Nanobody changes at a helical face of a DUF5082 domain-containing protein

The target, a DUF5082 domain-containing protein: MSEKSDLYDRINQCNSEIATIKTDISSMDGEITICNMKLTSITSYKTDNENYDMSVGDTWRRQLCNMAIVKQKVANQTYSDSITSCEGLITDLQNCISNAWKMVRDLEDEIRRCQDRIAQIEAEEAEAARRAAEAAASAGA

The starting nanobody, numbered sequentially along its chain: QVQLVESGGGLVQAGGSLRLSCAASGFSIENGVAAWYRQAPGKEREWVAAINDDGSETKYADSVKGRFTISRDNAKNTVYLQMNSLKPEDTAVYYCYVDDIDQYWGQGTQVTVSA

The site was helical, with a hydrophobic centre at target I34 and M37. Nanobody V33 lay against both, Y37 and Y97 against I34, and much of CDR2 against M37. Target E31 and K38 flanked this patch with opposite charges, and S41 and Y45 lay beyond. Every structure and binding outcome here was computed, not measured. Each mutant was compared with its parent, the best design up to that point.

Y97F, in CDR3, left computed binding about the same. Both rings rested on target I34, so the hydroxyl seemed to contribute little. The parent stayed.

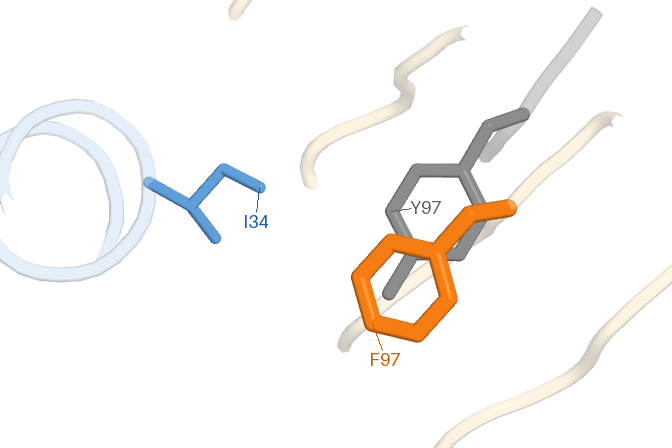
Y97F beside target I34, with the old side chain gray, the new one orange and the target blue. Throughout, dashed lines are the polar contacts of just the one model drawn; the discussion ignores those that don't recur across predictions.

N31F/Y97R/D99G came out ahead in the prediction and became the parent. In CDR1, F31 lay against target Y45 and made a backbone hydrogen bond to it, where asparagine had only grazed it. R97 traded packing on target I34 for a salt bridge to E31, though it sat near the positive K38, and G99 gave up a salt bridge to that lysine. Nanobody A35 now met I34, and Y37 and W47 hydrogen-bonded to target E31 and S27, respectively. No single change could be credited.

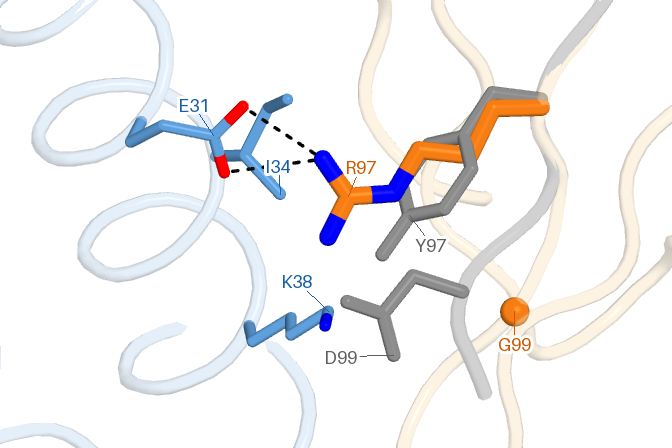
Y97R and D99G near target E31, I34 and K38, with the old binder laid onto the new pose.

F31R/V33G/E57L sent computed binding sharply down. No reliable placement emerged, but losing the ring on target Y45 and the valine on I34, M37 and K38 plausibly removed important packing. The effect of leucine at 57, beside target M37, could not be separated.

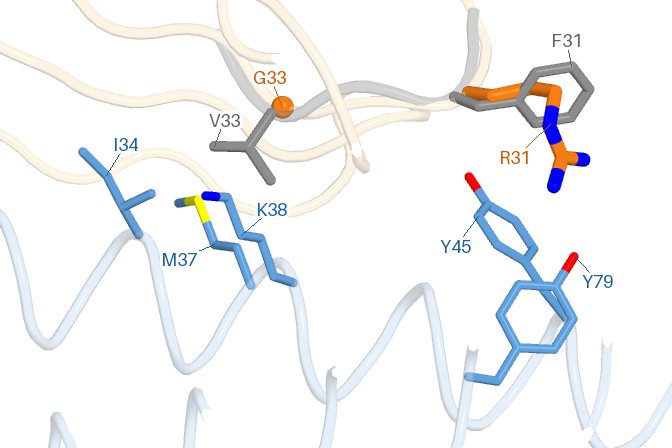
V33G and F31R laid onto the parent's pose, near target I34, M37, K38 and Y45.

V33L/A50E/D53N was a far poorer predicted binder, with no trustworthy pose. Leucine may have crowded the central patch, glutamate would have brought charge against target M37, and asparagine may have altered D53's hydrogen bonds to target S41 and Y45.

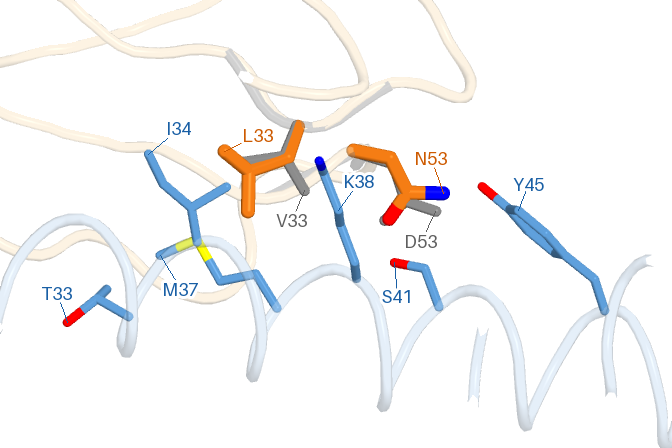
V33L and D53N laid onto the parent's pose, near target I34, M37, S41 and Y45.

With A35S, in CDR1, the modelled interface deteriorated. Serine still touched target I34, so the contacts did not explain the loss; perhaps a hydroxyl suited that hydrophobic neighbour poorly.

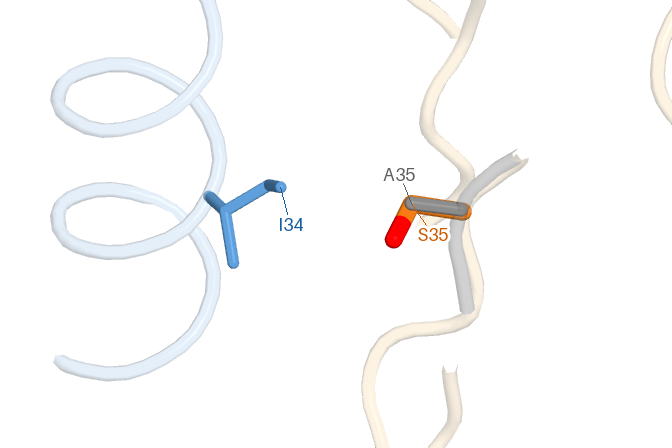
A35S beside target I34.

Q103D, in CDR3, was predicted to bind more tightly and was carried forward. Glutamine had scarcely reached target K38, whereas aspartate formed a salt bridge, probably also offsetting the nearby charge of nanobody R97. That arginine gained packing on target I34, and nanobody E44 no longer sat near the like charge of target D24.

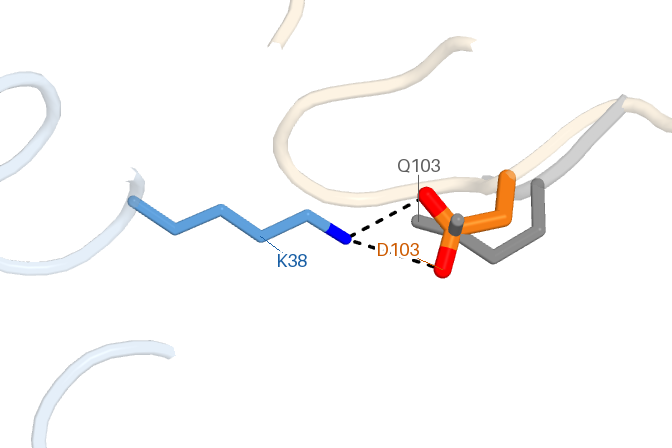
Q103D beside target K38.

A35H/D53N/D100S fell far behind in the prediction and could not be placed with confidence. Histidine was perhaps too bulky against target I34. The other changes affected D53's hydrogen-bonding side chain and a CDR3 residue linked to target K38 by a backbone hydrogen bond.

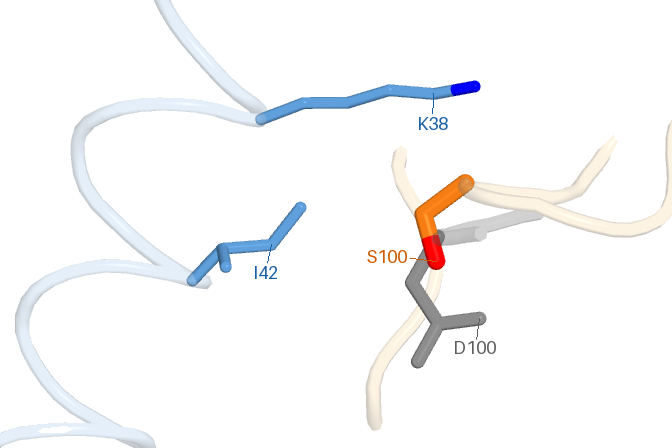
D100S laid onto the parent's pose, near target K38 and I42.

I51K/G99R/D103N was predicted to bind much more weakly, and its pose was uncertain. I51 and G99 had only brushed the target, but adding arginine near target K38 while removing that lysine's acidic partner probably made the local charge unfavourable.

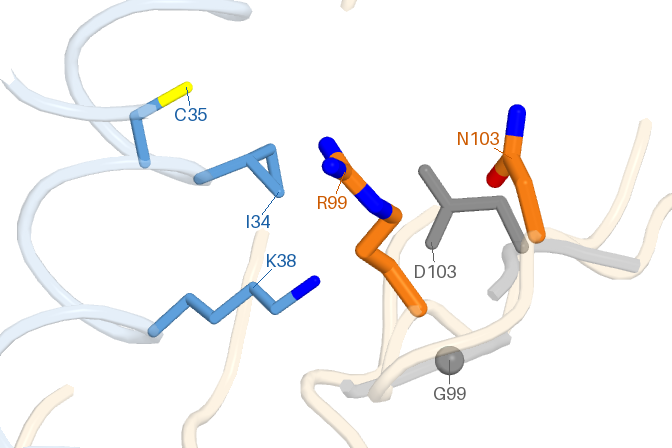
G99R and D103N near target I34, C35 and K38.

Under D53F/R97V/D103E, computed binding dropped steeply. F53 leaned on target S41 but could not replace the hydrogen bonds to S41 and Y45. V97 lost both target E31 and I34, and nanobody V33, A35 and Y37 also lost contacts there. E103 kept the salt bridge to target K38, making the other two changes the likelier causes.

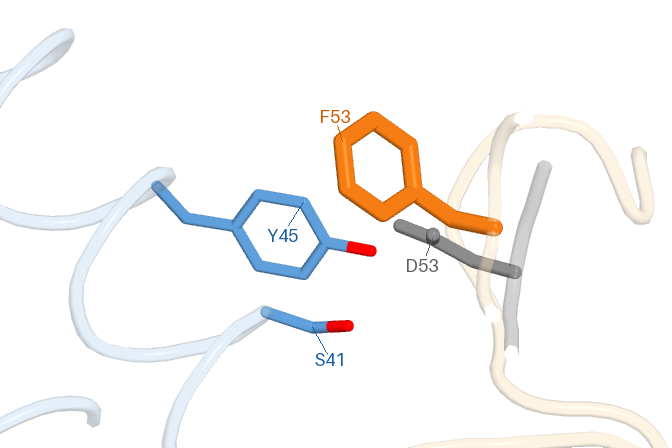
D53F beside target S41 and Y45.

K59M, in CDR2, came out roughly level in the prediction and was not kept. Methionine held the contact with target T33 and let go of M37, suggesting that neither that second contact nor the lysine's charge mattered much.

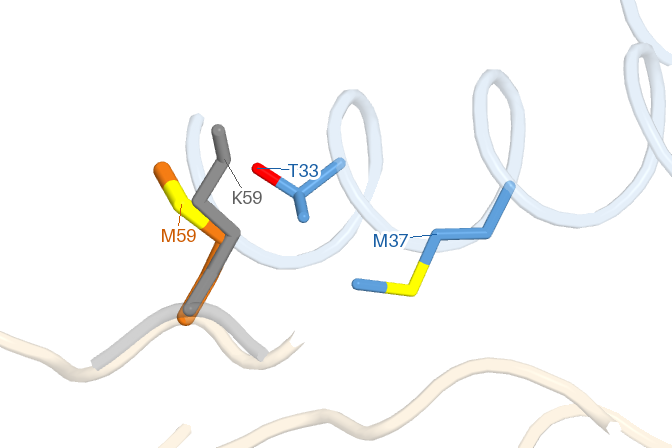
K59M near target T33 and M37.

I51P made a far poorer predicted binder, without a dependable pose. Isoleucine had hardly touched target M37, so lost contact explained little. Proline, which lacks a backbone amide hydrogen, may have distorted the strand supporting CDR2.

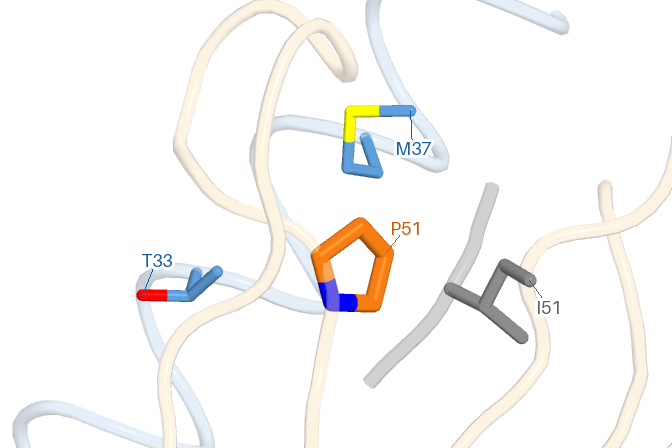
I51P near target T33 and M37.

With D100L, in CDR3, the modelled interface improved, and this mutant became the parent. Leucine preserved the backbone hydrogen bond to target K38 and added packing against K38, I42 and Y45, while nanobody I101 also reached I42. A lysine stem, an isoleucine and a tyrosine ring offer a largely nonpolar surface, and covering it apparently outweighed the loss of F31's backbone hydrogen bond to target Y45.

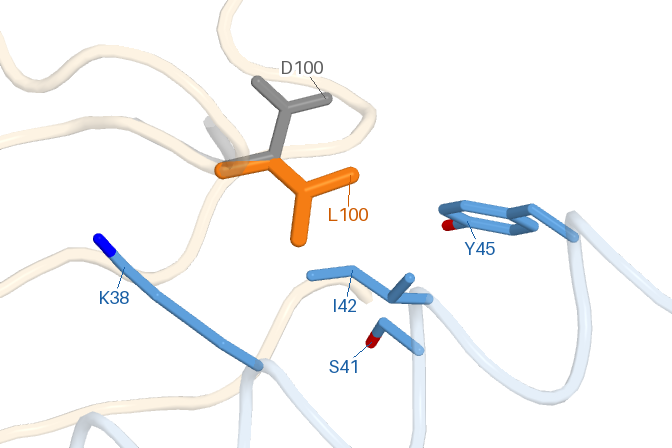
D100L among target K38, S41, I42 and Y45.

K59R/L100V/I101P came out far behind in the prediction. R59 still lay on target T33, but the shorter V100 made no consistent contact. P101 formed a backbone hydrogen bond to target K38 while giving up I42 and Y79. The lost CDR3 packing was the likely cause.

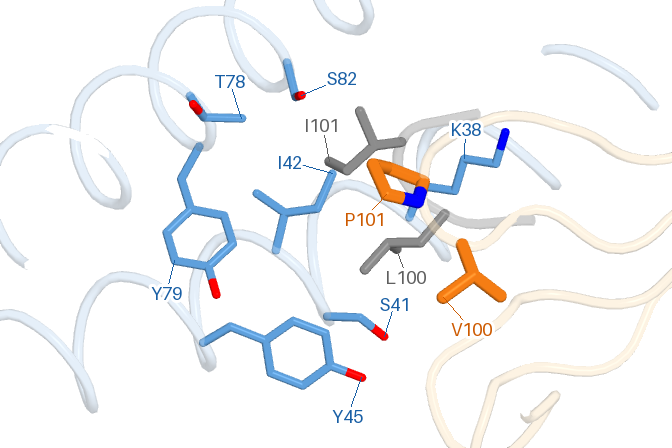
L100V and I101P near target K38, I42, Y45 and Y79.

V33G/N52T/R97G took computed binding far down, leaving no credible pose. The glycines removed two side chains from target I34, along with the salt bridge to E31, and may have loosened the nanobody itself. Threonine's effect beside target M37 remained unresolved.

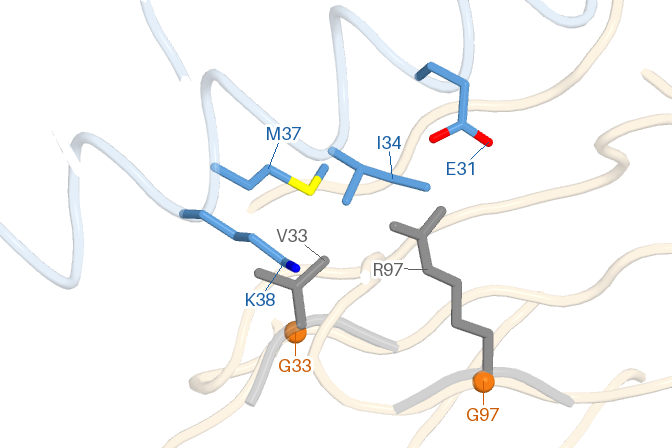
V33G and R97G laid onto the parent's pose, near target E31, I34, M37 and K38.

N52L, in CDR2, was predicted to bind more weakly. Leucine kept target M37 and added T40, but nanobody V33 and A35 came off I34, and E46 came off target T23. The local gain seemed to shift the nanobody away from its central contacts.

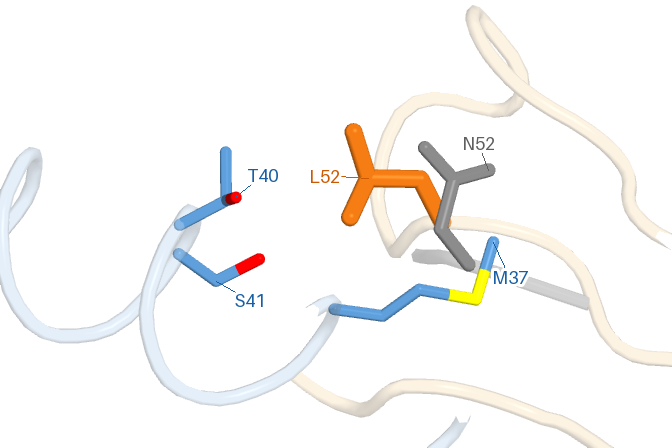
N52L near target M37, T40 and S41.

With N52W, the modelled interface deteriorated severely. Tryptophan likewise reached target M37 and T40 and brought the same losses, although nanobody W47 picked up target T33 and I34. Together, the two single changes suggested that greater bulk at 52 was increasingly hard to accommodate.

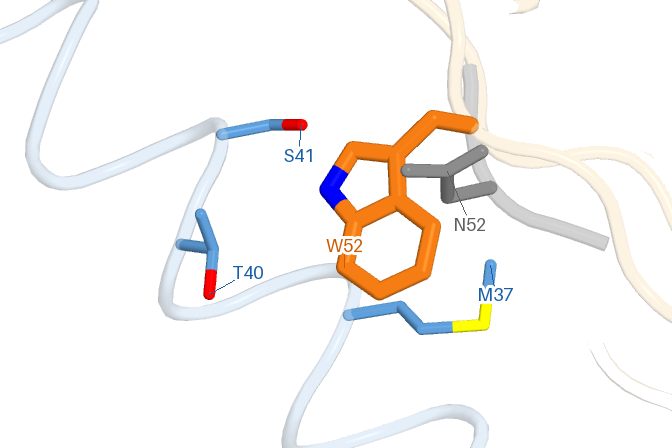
N52W near target M37, T40 and S41.

The best design was N31F/Y97R/D99G/D100L/Q103D, a far better predicted binder than the start, with an interface modelled at moderate confidence: QVQLVESGGGLVQAGGSLRLSCAASGFSIEFGVAAWYRQAPGKEREWVAAINDDGSETKYADSVKGRFTISRDNAKNTVYLQMNSLKPEDTAVYYCRVGLIDDYWGQGTQVTVSA

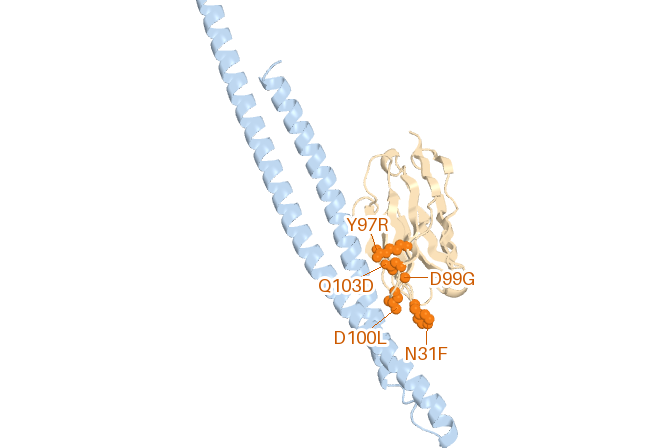
The whole final complex, with the target pale blue, the nanobody pale orange and the side chains that differ from the start as orange spheres.

Against this target, the predictions favoured modest nonpolar side chains over I34 and M37, supplied by nanobody V33, A35 and A50. They also favoured larger hydrophobes toward target I42, Y45 and Y79, supplied by F31, L100 and I101. Around that packing they preferred matched polar partners: an acid at 103 for target K38, R97 and Y37 for target E31, and D53 for target S41 and Y45. Leucine at 100 and aspartate at 103 had the clearest support, since each helped as a single change, whereas F31, R97 and G99 were supported only as a group.

The changes to avoid, by the same predictions, were serine at 35, proline at 51 and bulky hydrophobes at 52. The combined mutants also argued, less directly, against trimming 33, 97 or 100 and against further positive charge near target K38. Extra contacts elsewhere did not pay when nanobody V33 and A35 lost their hold on target I34.